The starting design is a 68-residue minibinder against a STAS domain-containing protein from Paraglaciecola.

Target sequence: MQYEISVNDTCVSVIFEGNLRAIDLIFMYRDPHYREAILGKNVLFLDFSNVTGSELTAEDTQGLLLMSKLDPQKAKNMQLVILVNPGRANNISKLCENIFSDSSWHVNVCESKEAALKLL

Starting sequence: ERRRRRRSDNDDDDEVANAKARIIFLLIILIALIYANDDGDDPETQAVIENFVDAMKELLKIMKKAAQ

This is the structural model for those sequences.
């Protein structure tokens, strides 16, 4: 799996390509560019449209949750635009509504690049 | 060469920055799990999804309180 993190004046883009693997996502999380980009902007674009599959299991995913620790810090308004493959937006959008409905974050899930770009 | 000073005790900034980055990371992981589970009805996968959702909502609540 390849990922690309790019930053312009207004947003951060994280673009995935190929088959998603837990080890690659761990490397991305530990990448200073990921952390610096996320902190520097309030608009984030997550692009899954070139993803061809995923090797994540429930066990791997639960392990990743347990590995993380956070200190409390101030929340910022975030705008997330998430681009997924056709047919995936309904499930992911329902989860995002559940997660972010009582937060200051604005999350939109799109199935086309054109729809995503109109929101950025 | 004298390039060793950049490797000193600067890792503390990662912990302060971690809350937003962790929420985004957990969301990316959750989406990747959904991509892997085209069957949709695996009870173990659904339980993990619920755990992720609960953890993310708790993190967002803590961050919201800290900002007020």

The binder has a highly charged leading loop and two helices. Helix 1 lays a hydrophobic stretch against target residues including Leu25, Phe48, Phe100 and Trp105. Near its ends, binder Lys20 hydrogen-bonds to the backbone of target Ile38, and binder Tyr35 to target Asn85. Helix 2 covers target Thr61, Leu65 and Ile99. All structures and effects on binding described here are computed, resting on a prediction model's assessment of the interface rather than on measurement.

## Design 1

N18M+M63Y+K64N+A66Y is predicted to be neutral, so the start remains the running best. On helix 2, Tyr63 adds a hydrogen bond to the backbone of target Gln73, and Asn64 keeps the one lysine made to the backbone of target Asp102. Loop residue Met18 reaches target Arg35, while Tyr66 loses alanine's contact with target Lys74. Gains and losses may cancel.

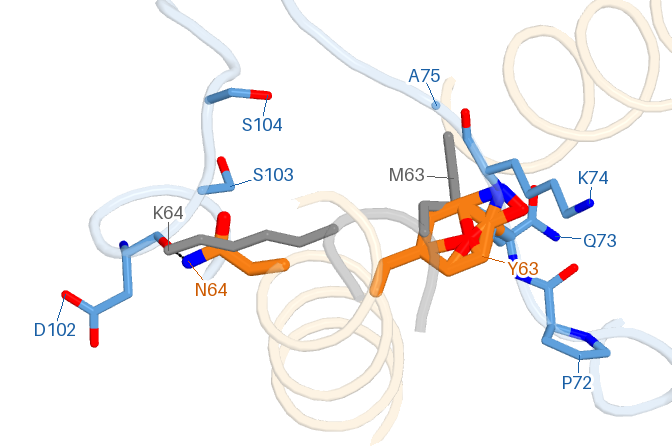
M63Y and K64N near target Pro72 to Ala75 and Asp102, with old side chains gray, new ones orange and target residues blue. Throughout, dashed lines are the polar contacts of just the one model drawn; the discussion ignores those that don't recur across predictions.

## Design 2

With E44Q+I62Y, predicted binding is essentially unchanged. Binder Gln44 rests on target Ala58 as glutamate did, suggesting that the charge matters little. Tyr62 gives up isoleucine's contact with target Pro72 at no apparent cost.

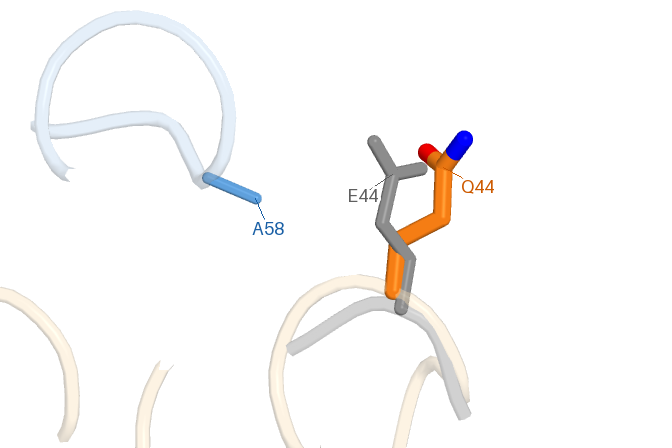
E44Q beside target Ala58.

## Design 3

E15L+I34F is predicted to be tolerated, without improving on the start. Leu15 gives the binder loop a contact with target Gln73. Late in helix 1, the larger Phe34 trades target Ile92 for Asn91, keeps Leu95 and makes a backbone hydrogen bond to Arg88.

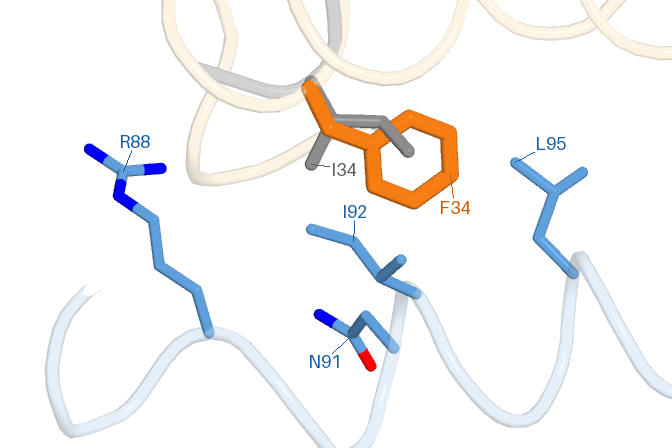
I34F among target Arg88, Asn91, Ile92 and Leu95.

## Design 4

A17I makes predicted binding stronger and becomes the running best. In the loop just before helix 1, alanine lay against target Arg35 and Leu39, whereas isoleucine meets target Tyr29. A larger hydrophobic side chain plausibly suits that ring, although contacts also shift elsewhere, with binder Ile34 and Ile49 losing hold of target Leu95.

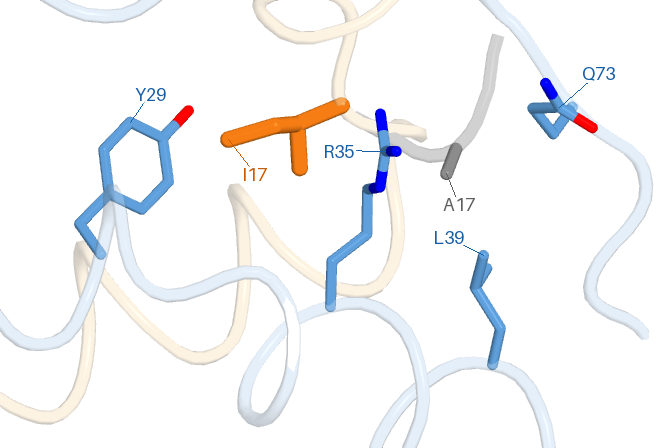
A17I with target Tyr29, Arg35, Leu39 and Gln73.

## Design 5

The predicted effect of I17L is negative, and Ile17 stays. Leucine also touches target Tyr29, so that contact alone cannot explain the preference. Binder Arg22 loses target Leu70, hinting that isoleucine's branching next to the backbone positions this region better.

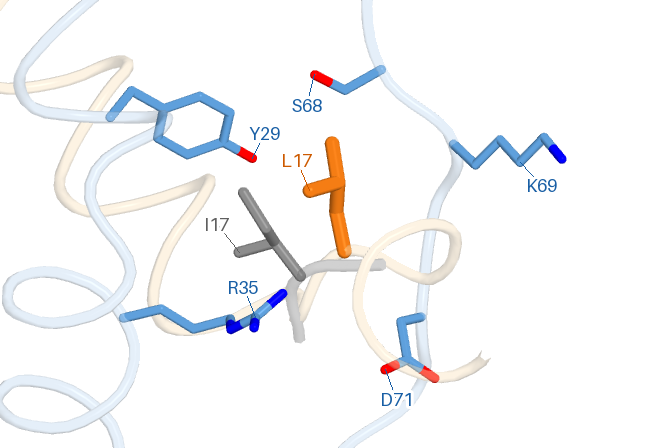
I17L near target Tyr29, Arg35 and Lys69.

## Design 6

E15N+E44S is predicted to be deleterious and is dropped. Binder Asn15 only grazes target Arg35, where glutamate had no stable partner, and the short Ser44 nearly loses target Ala58. These small contact changes do not clearly account for the result.

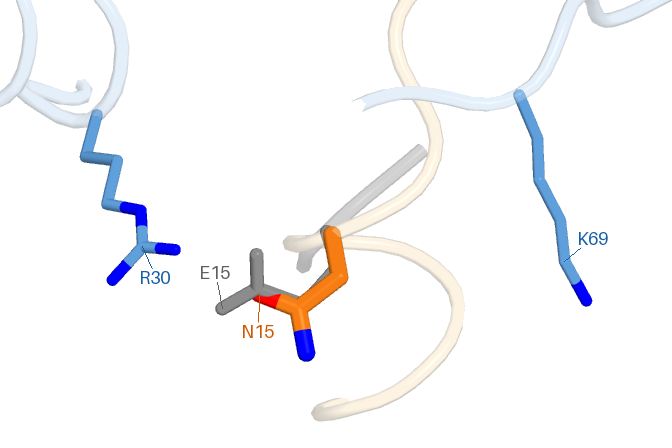
E15N with target Arg30 and Lys69.

## Design 7

Predicted binding is far weaker with F25Y+A32Q+L33E+I49Q, and the model cannot place the binder reliably. In the running best, Phe25 sits against target Leu25 and Tyr29, Ala32 against target Leu20 and Leu56, and Leu33 against target Thr61, while Ile49 is marginal. Adding polar groups to this largely hydrophobic face is a likely cause, but no single swap can be blamed.

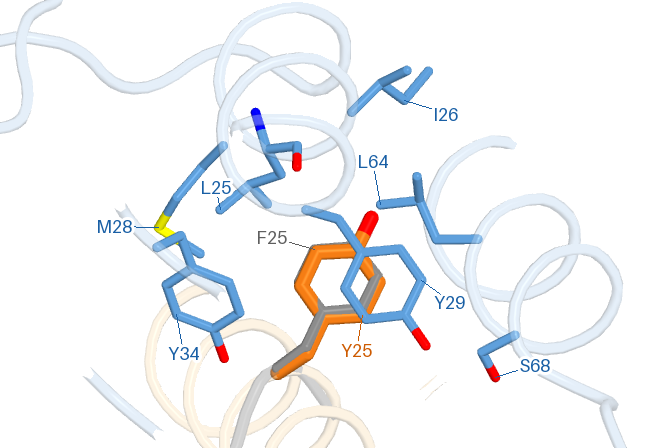
F25Y among target Leu25, Tyr29, Tyr34 and Leu64.

## Design 8

L33H+Y35I+T45N+K57E is predicted to be severely damaging. Binder Ile35 still touches target Val51 and Arg88 but loses tyrosine's hydrogen bonds to Asn85. His33 leaves target Thr61, Glu57 loses lysine's hydrogen bond to target Asn98, and Asn45 has no lasting partner. Losing polar anchors on both helices may explain the size of the drop.

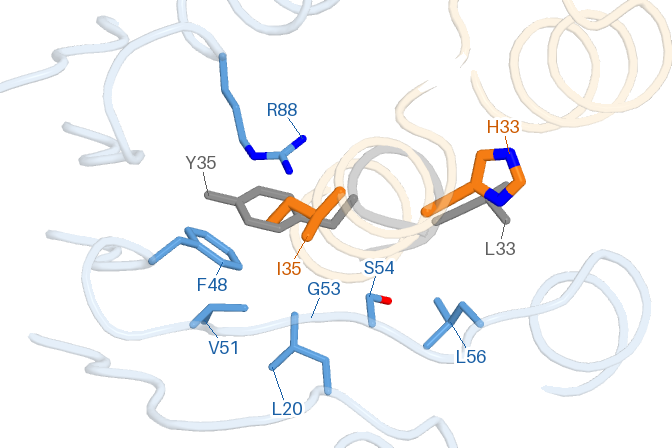
Y35I and L33H near target Phe48, Val51, Leu56 and Arg88.

## Design 9

I17A+I29L+L30A+A32G gives weaker predicted binding. Besides undoing the earlier gain at binder position 17, it thins the packing of helix 1. Leu29 loses target Leu56 and Thr61, and Gly32 keeps its backbone hydrogen bond to target Ser54 but has no methyl group for Leu20 and Leu56. Ala30 still reaches target Leu95.

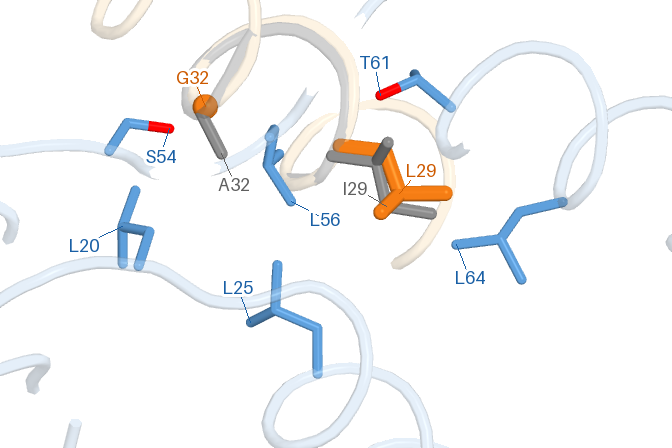
I29L and A32G with target Leu20, Leu25, Ser54, Leu56 and Thr61.

## Design 10

K20R+I62K is predicted to be beneficial, and both swaps join Ile17 in the running best. At the start of helix 1, Arg20 keeps lysine's hydrogen bonds to the backbone of target Ile38 and Lys41, and adds others to the Lys76 and Asn77 backbone and to Asn42. Its broad guanidinium group suits such a cluster of acceptors. Lys62 touches target Pro72 as isoleucine did, so Arg20 is the likelier contributor, though it is not tested alone.

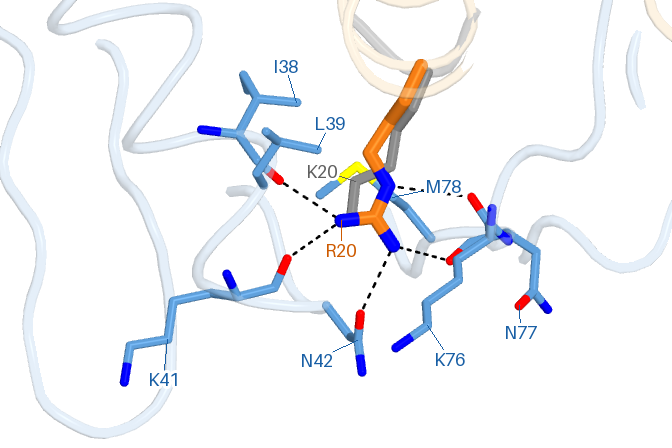
K20R among target Ile38, Lys41, Asn42, Lys76 and Asn77.

## Design 11

For K57L+M63N, the predicted effect is negative. Binder Leu57 stays on target Ile99 but cannot hydrogen-bond to Asn98. Asn63 gains hydrogen bonds to the backbone of target Lys74 and Ala75 while leaving Pro72, and binder Arg22 loses its bonds to the target backbone. The new polar contacts apparently do not repay these losses.

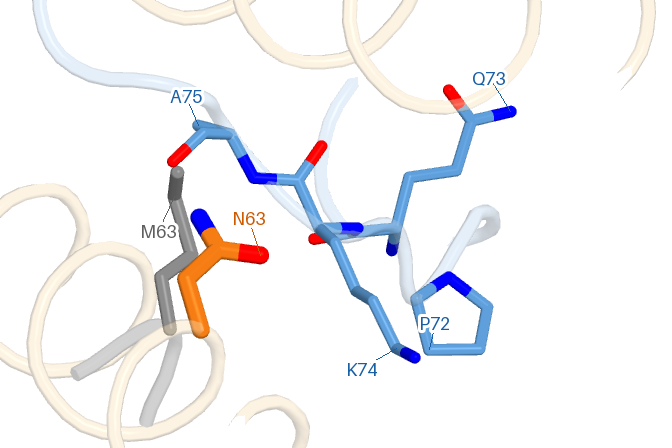
M63N beside target Pro72 to Ala75.

## Design 12

A21L+F25L is predicted to be neutral and is not kept. Binder Leu21 spreads onto target Tyr29, Arg35 and Leu39, while binder Leu25 retains only Tyr29 from phenylalanine's broad patch. Both positions lose their backbone hydrogen bonds to target Tyr34. Extra bulk at one site may offset its loss a helical turn away.

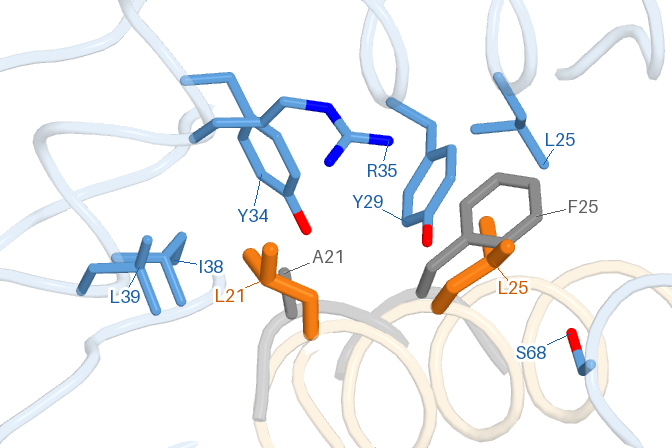
F25L and A21L near target Leu25, Tyr29, Tyr34 and Leu39.

## Design 13

V16E+F52L leaves predicted binding about the same, and the running best stands. On helix 2, the smaller Leu52 holds target Leu65 but lets go of Thr61 and Leu64. In the loop, Glu16 reaches target Leu39, Ala75 and Lys76, possibly compensating, since valine made little contact.

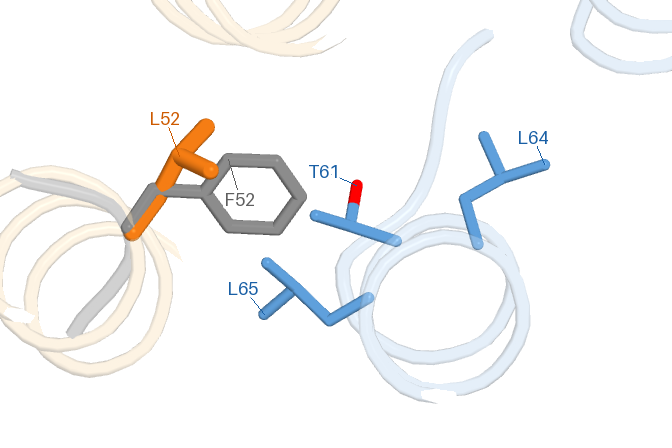
F52L with target Thr61, Leu64 and Leu65.

## Design 14

Y35L alone is predicted to be deleterious. Binder Leu35 lies against target Phe48 and Arg88 but loses Val51 and the hydrogen bonds to Asn85. Isoleucine lost the same bonds in design 8, suggesting that this site wants tyrosine's reach and hydroxyl as well as hydrophobic bulk.

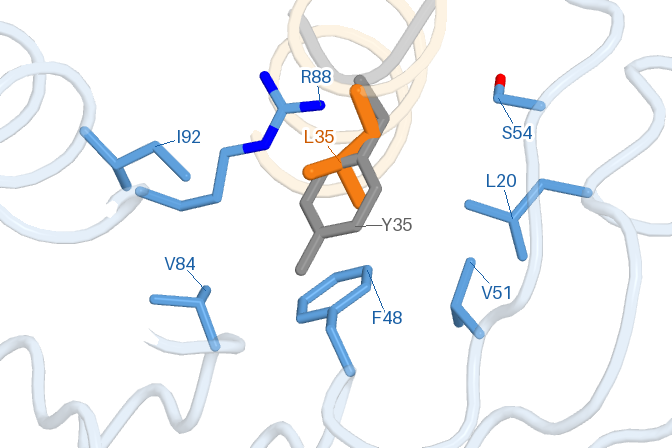
Y35L among target Phe48, Val51, Val84 and Arg88.

## Design 15

E15L by itself is predicted to be tolerated, with no gain. Glutamate at this binder loop position already touches target Gln73 in the running best, and leucine simply does the same.

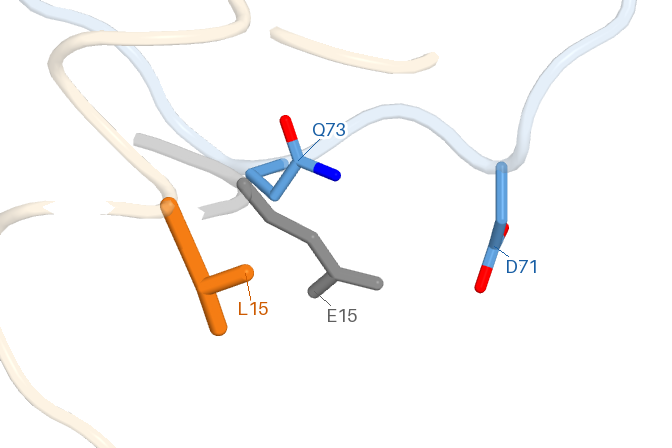
E15L beside target Asp71 and Gln73.

## Design 16

R22D+I28A+I29T+N37Q is predicted to be advantageous and becomes the running best. Binder Asp22 gives up target Met67, keeps a hydrogen bond to the Leu70 backbone and gains one to Tyr29, whose hydroxyl suits a carboxylate. Ala28 largely withdraws from target Phe16, Leu25, Leu46 and Phe48, while binder Ile24 picks up Leu46. Thr29 keeps isoleucine's contacts except target Leu56, and position 37 stays free of the target. The new bond or an easier fit of helix 1 could be responsible, but the swaps are not separated.

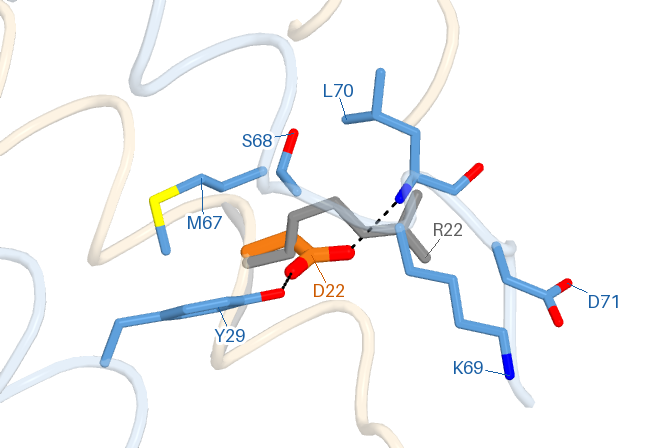
R22D near target Tyr29, Met67, Ser68 and Leu70.

## Design 17

With I23V+L27E+T45I+L60F, predicted binding is much weaker. Binder Val23 and Phe60 keep their predecessors' partners, including target Phe100 and Trp105, and position 45 remains marginal. Glu27, however, puts a charge against target Ile82 and Phe100. Burying that carboxylate is the most plausible cause, though the other swaps may contribute.

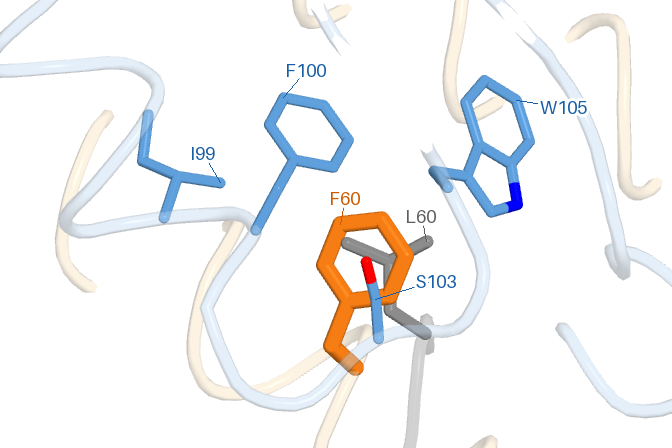
L60F with target Ile99, Phe100, Ser103 and Trp105.

## Design 18

D9Y+V16Q is predicted to be neutral and is not carried forward. Binder position 9 has no persistent target contact before or after, and Gln16, like valine, only brushes the target near Gln73.

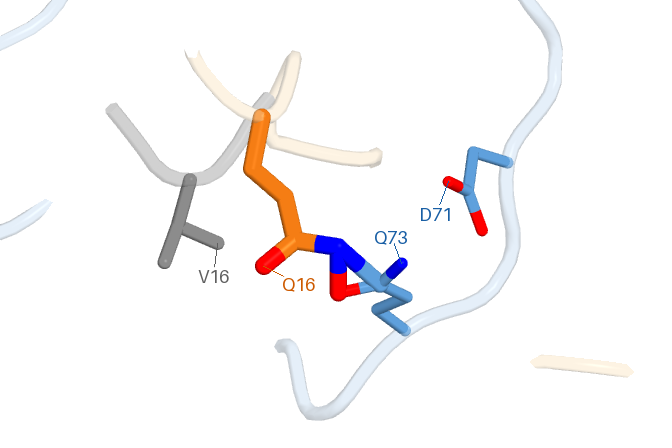
V16Q near target Asp71 and Gln73.

## The final design

The overall best is design 16, which carries A17I+K20R+R22D+I28A+I29T+N37Q+I62K. Its predicted binding is far stronger than that of the start, and the interface is modelled with confidence.

Final sequence: ERRRRRRSDNDDDDEVINARADIIFLLATLIALIYAQDDGDDPETQAVIENFVDAMKELLKKMKKAAQ

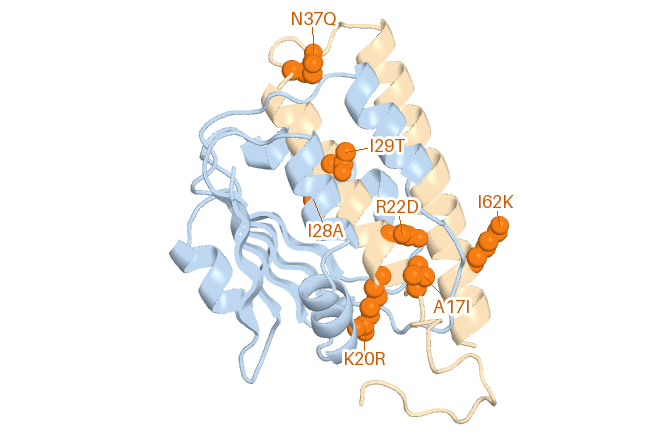
The final complex, with the target pale blue, the binder pale orange and side chains that differ from the start as orange spheres.

## What this target wants

The predictions favor a mostly hydrophobic helix 1, with binder Ile23, Ile24, Phe25, Leu27, Ile31, Ala32 and Leu33 against the target, backed by Phe52, Met56 and Leu60 on helix 2. More bulk is not always needed, as the best design has Ala28 and Thr29.

Around that core they favor well-placed hydrogen bonds: Arg20 to the target backbone around Ile38 and Lys76, Asp22 to target Tyr29, Tyr35 to target Asn85, and probably Lys57 to target Asn98. Of these, only Tyr35 is tested by a lone swap. Binder position 17 prefers isoleucine to alanine or leucine, even though its partner shifts to target Lys69 in the final model. Swaps further out in the loop bring no predicted gain.

The predictions argue against an aliphatic replacement for Tyr35 and, on the evidence of combined swaps, against charged or bulky polar side chains at binder positions 27, 32 and 33.